Client: Which surface of my target, an HxlR family transcriptional regulator from Actinomycetes, does this 78-residue minibinder cover?

Target: MEAALAVLSGRWTTLVLRELIHGPRSYGDLSGALPRLSDKVLSDRLRTMVEQGRAERGETTGFPTRTTYSLTDRGLLLRPLLVELYRTGQGLLDTRGP

Starting binder: SEEEDEEAFADFALWLLASIEDEVAARYGEDGPDRVSRAERVRIAREIRRRNPGINRRHFIVFLIVLLGVSPADALLS

Consultant: A mostly helical one. The binder's first two helices and connecting loop cover the target around Trp12 and Arg18. Its first, fourth and fifth helices meet the target's stretch from Arg79 to Arg96. All structures and binding changes here are computed predictions, not laboratory measurements. Each step mutates the best binder so far, called the reference.

Client: What's isoleucine 61 to leucine likely to do to binding?

Consultant: Likely nothing, so the reference stands. Both side chains rest against the target's Leu93, which seems to accept either hydrophobic shape.

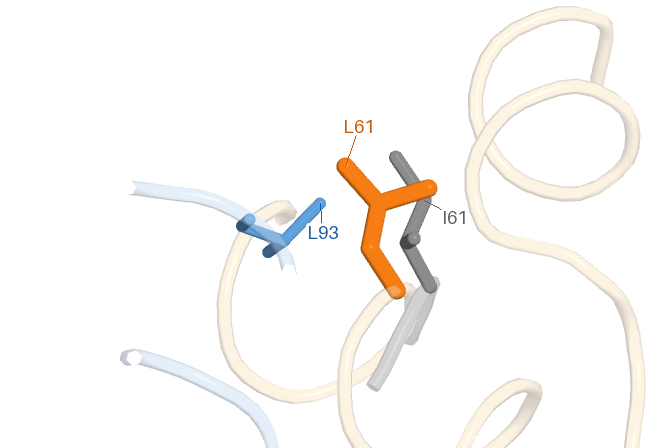
Isoleucine 61 to leucine beside target Leu93, with the old side chain gray, the new one orange and the target blue. In every panel, a dashed line is a polar contact in that particular model; the description keeps to bonds found in a majority of the models.

Client: Tighter or looser binding after glutamate 7 to aspartate with valine 66 to methionine?

Consultant: Neither, really, in the prediction, and neither is kept. Binder position 7 trades its salt bridge with target Arg79 for a backbone hydrogen bond, while the methionine reaches beyond target Leu85 to Thr88 and Gly89. The effects could be small or could cancel.

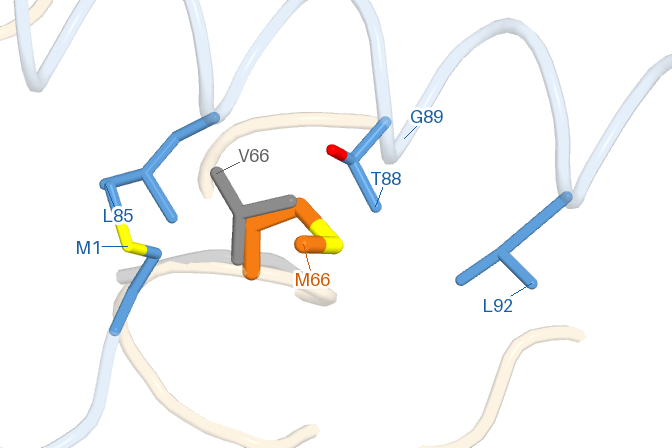
Valine 66 to methionine near target Leu85, Thr88 and Gly89.

Client: Categorise leucine 14 to phenylalanine with alanine 26 to lysine: affinity-enhancing, affinity-reducing or affinity-neutral.

Consultant: Predicted to be strongly affinity-enhancing, so both enter the reference. The leucine touches target Ile21, whereas the ring lies against target Leu17, Arg18 and Leu78. Binder position 26 only grazes target Arg36 either way, and binder Asp31 gains a salt bridge to target Arg11. Fuller packing by the ring is a plausible cause, but the mutations aren't separated.

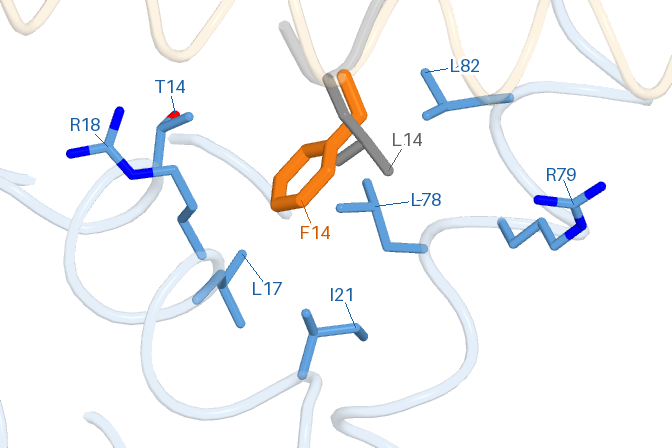
Leucine 14 to phenylalanine among target Leu17, Arg18, Ile21 and Leu78.

Client: Does the phenylalanine 14 to glutamine variant bind more tightly than the reference?

Consultant: No, it's predicted to bind far less tightly, so phenylalanine stays. Glutamine keeps target Leu78 but loses Leu17 and Arg18, suggesting that this patch prefers a broad hydrophobic face to a polar amide.

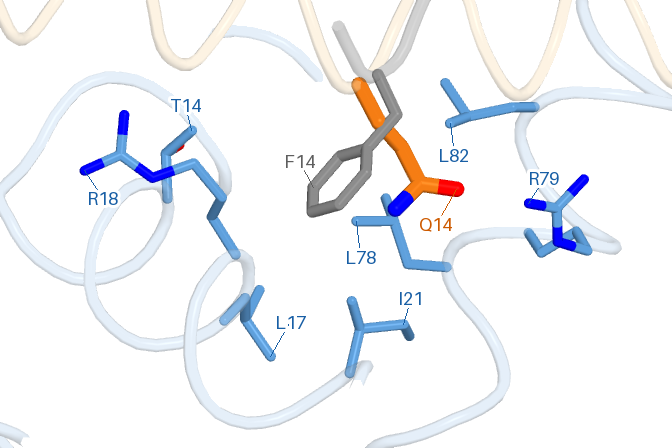
Phenylalanine 14 to glutamine among target Leu17, Arg18 and Leu78.

Client: Can I order aspartate 5 to lysine with aspartate 11 to alanine without worrying about losing binding?

Consultant: No, predicted binding drops, so both aspartates stay. Binder position 5 loses its hydrogen bond to target Tyr86, and position 11 its salt bridge to target Arg79. Either loss could be responsible.

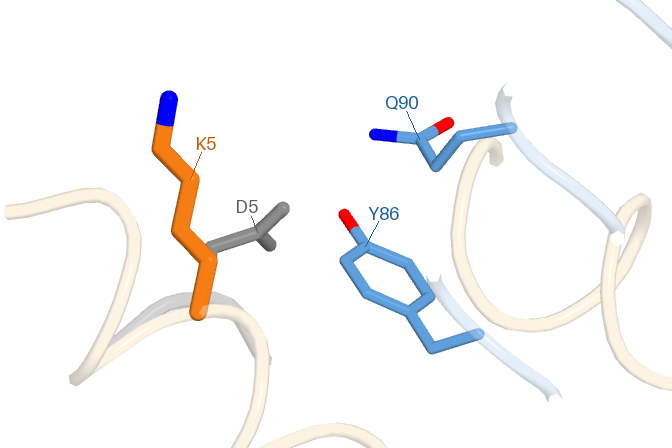
Aspartate 5 to lysine near target Tyr86 and Gln90.

Client: In what direction, if any, would aspartate 31 to tryptophan move binding?

Consultant: Modelled binding stays put, as does the reference. A salt bridge with target Arg11 gives way to contact with target Val41, so the bridge is either dispensable or offset by the new packing.

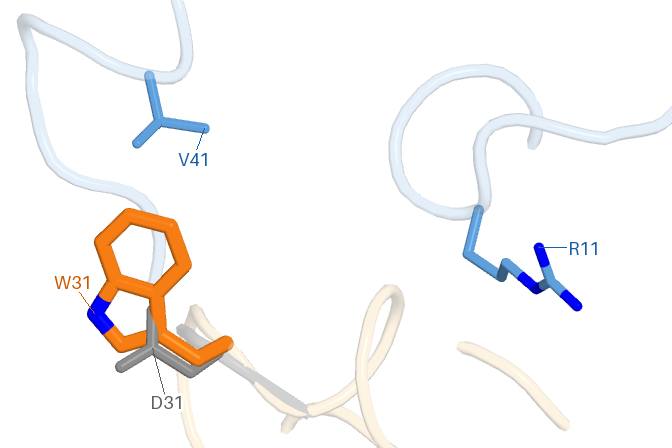
Aspartate 31 to tryptophan with target Arg11 and Val41.

Client: What's alanine 10 to threonine likely to do to binding?

Consultant: Diminish it, by the prediction, so alanine remains. Alanine just brushes target Arg79, Leu82 and Val83; threonine hydrogen-bonds to the first and presses against the others. However, binder Phe9 loses target Leu82, and binder Glu30 loses its backbone hydrogen bond to target Trp12. The added bulk may unsettle how the helix sits.

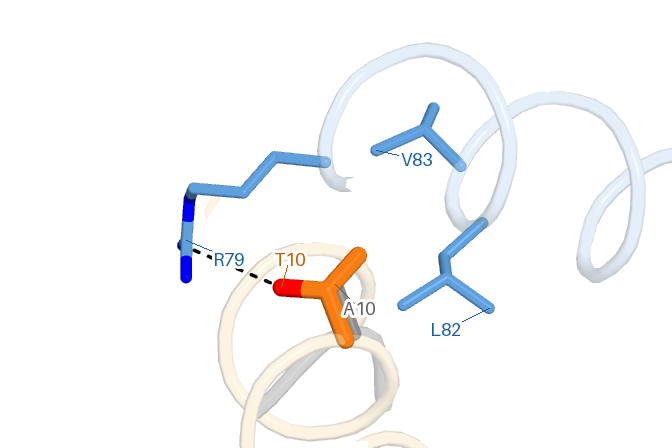
Alanine 10 to threonine facing target Arg79, Leu82 and Val83.

Client: Tighter or looser after alanine 10 to serine with valine 66 to isoleucine?

Consultant: Looser, as modelled, and both are dropped. Serine hydrogen-bonds to the backbone of target Arg79, and isoleucine adds target Gly89, but binder Leu67 loses target Leu85 and binder Asp31 loses its salt bridge. I can't assign the decline to either mutation alone.

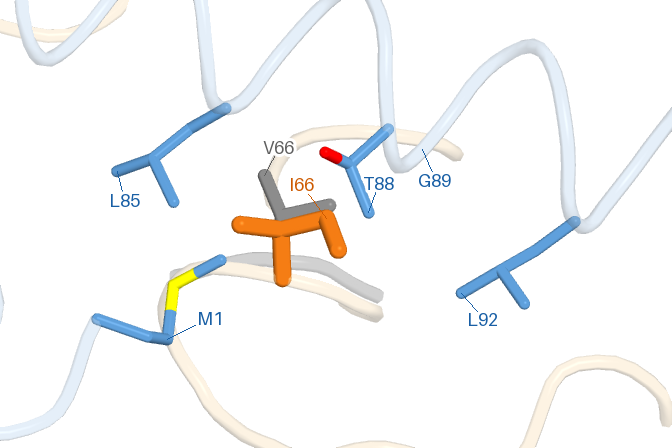
Valine 66 to isoleucine near target Leu85 and Gly89.

Client: How would you categorise leucine 76 to methionine?

Consultant: Affinity-neutral in the prediction, so leucine stays. From the binder's fifth helix, either side chain offers target Leu93 a similar greasy contact.

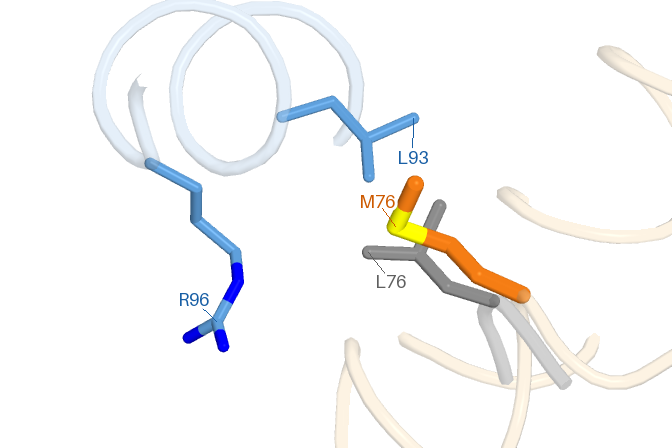
Leucine 76 to methionine beside target Leu93 and Arg96.

Client: Does the aspartate 22 to glutamate variant bind more tightly than the reference?

Consultant: Yes, it's predicted to, and it becomes the reference. Glutamate keeps the salt bridge to target Arg18 and adds one to Arg36, probably through its longer reach. Along the same helix, binder Leu17 gains target Thr14, and binder Glu21 settles against target Trp12 and hydrogen-bonds to its backbone.

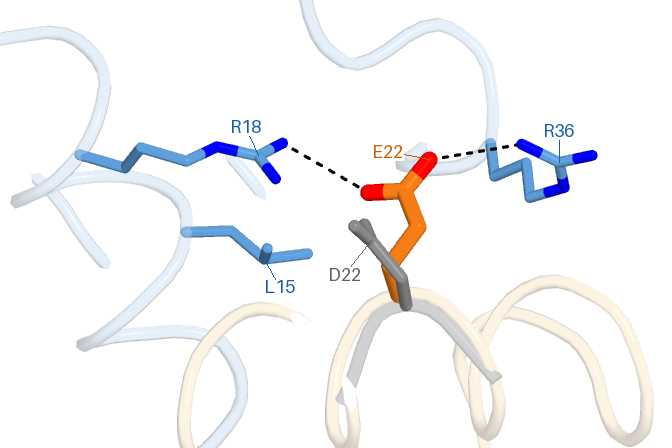
Aspartate 22 to glutamate with target Leu15, Arg18 and Arg36.

Client: Can I order proline 33 to alanine without risking binding?

Consultant: No, expected binding falls sharply, so proline stays. In the binder's second helix, it sits against target Arg11 and Trp12. The alanine variant can't be placed reliably on the target, so a need for proline's packing or rigidity is only an inference.

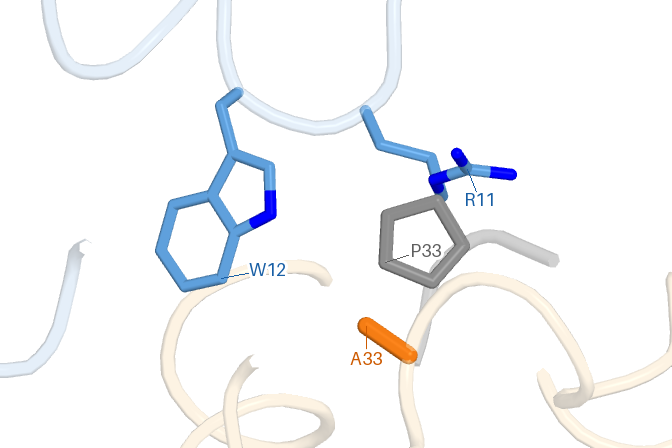
Proline 33 to alanine beside target Arg11 and Trp12.

Client: Which way, if any, would valine 62 to glutamine move binding?

Consultant: Downward, as computed, so valine is retained. Both touch target Tyr86 and Gly89, though a polar amide may suit that spot less well. Farther off, binder Leu17 loses target Thr14, and binder Glu21 loses target Trp12.

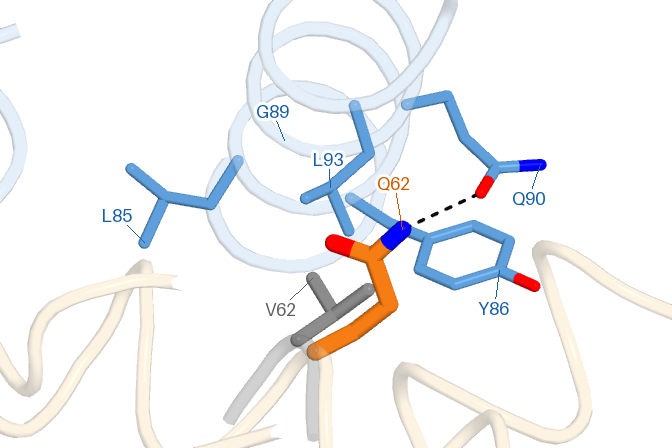
Valine 62 to glutamine facing target Tyr86 and Gly89.

Client: What are alanine 10 to isoleucine and leucine 17 to phenylalanine together likely to do?

Consultant: Greatly diminish predicted binding; neither is kept. In the reference, binder Ala10 skims target Arg79, Leu82 and Val83, and binder Leu17 meets target Thr14. Enlarging both may crowd that helix face, but there's no trustworthy pose to show it or single out either mutation.

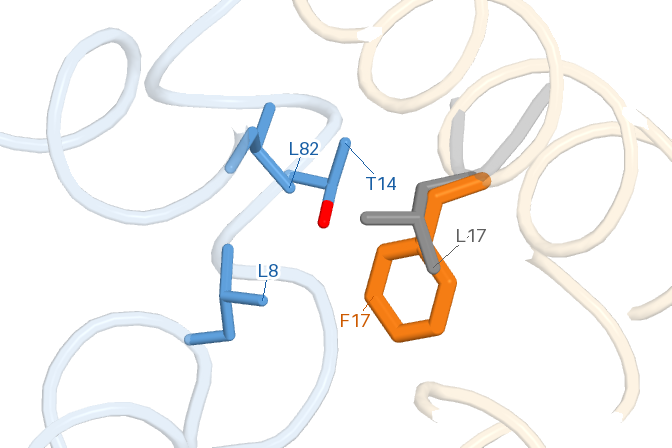
Leucine 17 to phenylalanine, laid onto the earlier design's pose, near target Leu8, Thr14 and Leu82.

Client: Does the glutamate 21 to aspartate variant bind more tightly than the reference?

Consultant: No, far less tightly in the prediction, so glutamate stays. It hydrogen-bonds to the target backbone at Trp12, Thr14 and Leu15, whereas aspartate only grazes target Ser9, Gly10 and Arg11. With charge unchanged, reach appears to matter.

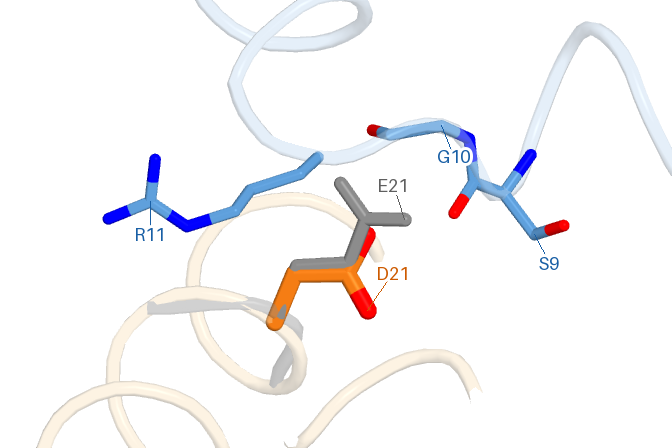
Glutamate 21 to aspartate, with the old binder laid onto the new pose, near target Ser9, Gly10 and Arg11.

Client: Can I order glutamate 6 to tyrosine without losing binding?

Consultant: No, binding is expected to drop, and the reference stands. Tyrosine still contacts target Val83, Tyr86 and Arg87, but lacks the charge for the Arg87 salt bridge. Binder Leu17 and Glu21 also lose target Thr14 and Trp12 respectively, which may contribute.

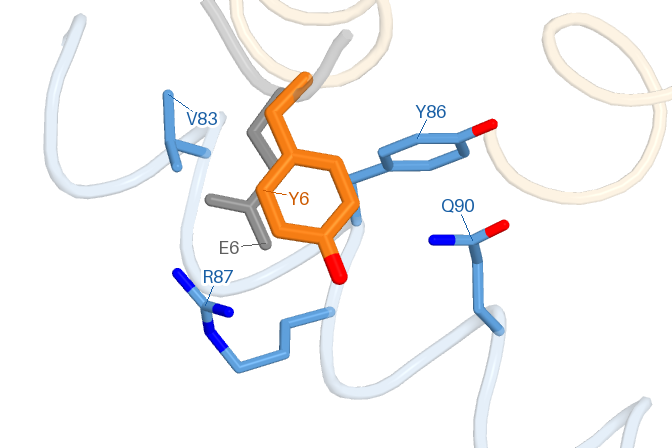
Glutamate 6 to tyrosine among target Val83, Tyr86 and Arg87.

Client: In what direction would histidine 59 to tyrosine with valine 66 to phenylalanine move binding?

Consultant: No direction; predicted binding holds, and neither is adopted. Binder position 59 keeps target Tyr86, and the phenylalanine extends from target Leu85 to Gly89 and Leu92. Losses elsewhere, including binder Ile65's contact with target Leu93, may offset the extra coverage.

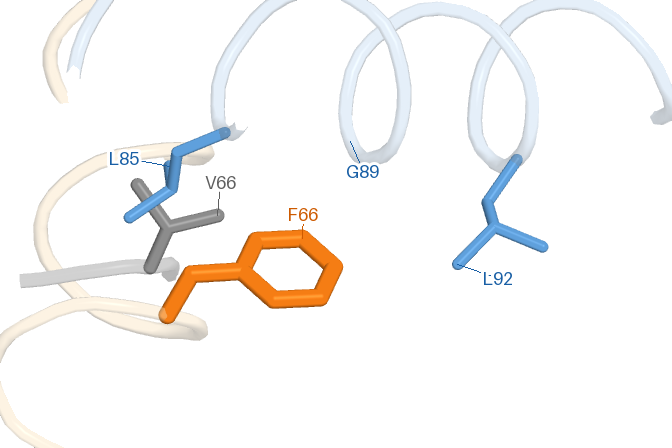
Valine 66 to phenylalanine near target Leu85, Gly89 and Leu92.

Client: What's aspartate 5 to isoleucine likely to do to binding?

Consultant: It's predicted to diminish it, so aspartate stays. Isoleucine touches target Tyr86 but can't hydrogen-bond to it. The lysine variant also lacks that bond, suggesting it helps, although here binder Leu17 and Glu21 again shed contacts too.

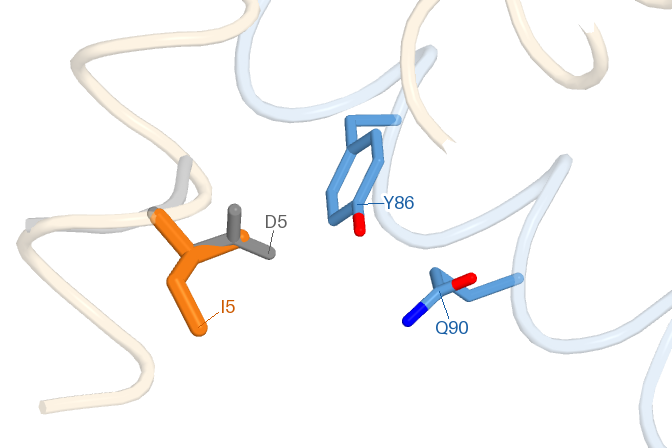
Aspartate 5 to isoleucine near target Tyr86 and Gln90.

Client: Tighter or looser after valine 24 to isoleucine?

Consultant: Tighter, as modelled, making this the reference. Valine has no consistent target contact, while isoleucine, one carbon larger, reaches target Trp12, plausibly adding hydrophobic packing. Nearby, binder Glu21 gains a hydrogen bond to target Thr14 and loses the one to Trp12's backbone.

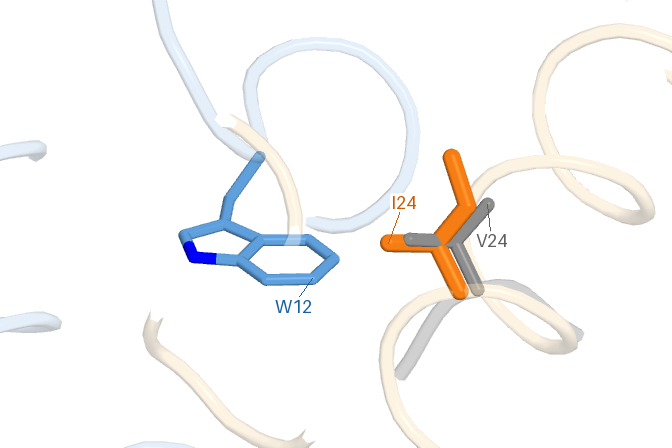
Valine 24 to isoleucine beside target Trp12.

Client: And how would you categorise glutamate 21 to phenylalanine?

Consultant: Strongly affinity-reducing in the prediction, so it isn't kept. The ring touches target Thr14 but can't replace glutamate's hydrogen bonds to Thr14 and Leu15, and binder Ile24 and Pro33 both lose target Trp12. Taken with the aspartate result, this suggests the site needs both length and hydrogen-bond acceptors.

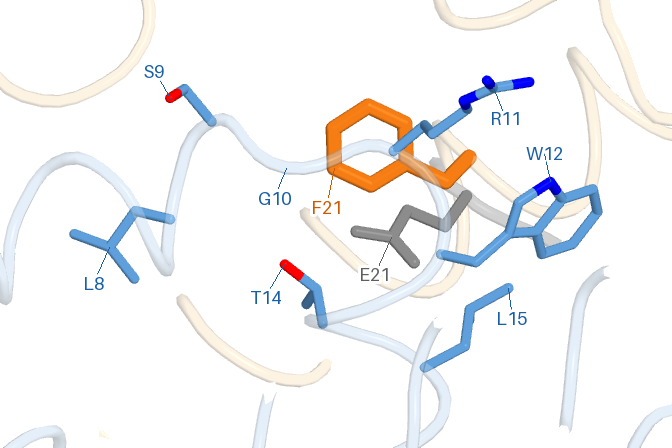
Glutamate 21 to phenylalanine among target Trp12, Thr14 and Leu15.

Client: Which design is best overall?

Consultant: The one carrying leucine 14 to phenylalanine, aspartate 22 to glutamate, valine 24 to isoleucine and alanine 26 to lysine. Its predicted binding is far better than the start's, with a confidently modelled interface.

Final binder: SEEEDEEAFADFAFWLLASIEEEIAKRYGEDGPDRVSRAERVRIAREIRRRNPGINRRHFIVFLIVLLGVSPADALLS

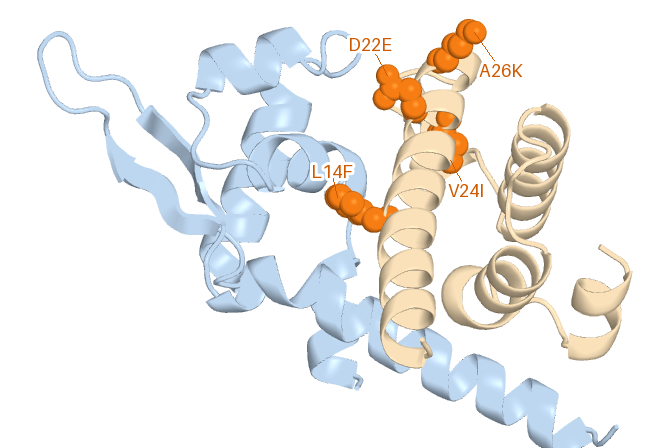
The final complex, target pale blue and binder pale orange, with side chains that differ from the start as orange spheres.

Client: So what does this target want from a binder?

Consultant: On the binder's first helix, the predictions favor an aromatic ring at 14 against target Leu17, Arg18 and Leu78, and glutamate at 21 reaching the backbone of target Thr14 and Leu15. They favor binder Ile24 and Pro33 around target Trp12. Acids suit the binder's other polar contacts: Asp5 for target Tyr86, Glu6 for Arg87, possibly Asp11 for Arg79, and Glu22 for Arg18, though its second bridge, to target Arg36, is absent from the final model.

They also favor a small alanine at binder position 10 and a hydrophobic valine at 62, while the swaps at 31, 59, 61, 66 and 76 bring no predicted gain in the combinations tried. Above all, they argue against shortening Glu21 or making it aromatic, putting a polar residue at 14, removing Pro33, or enlarging positions 10 and 17 together.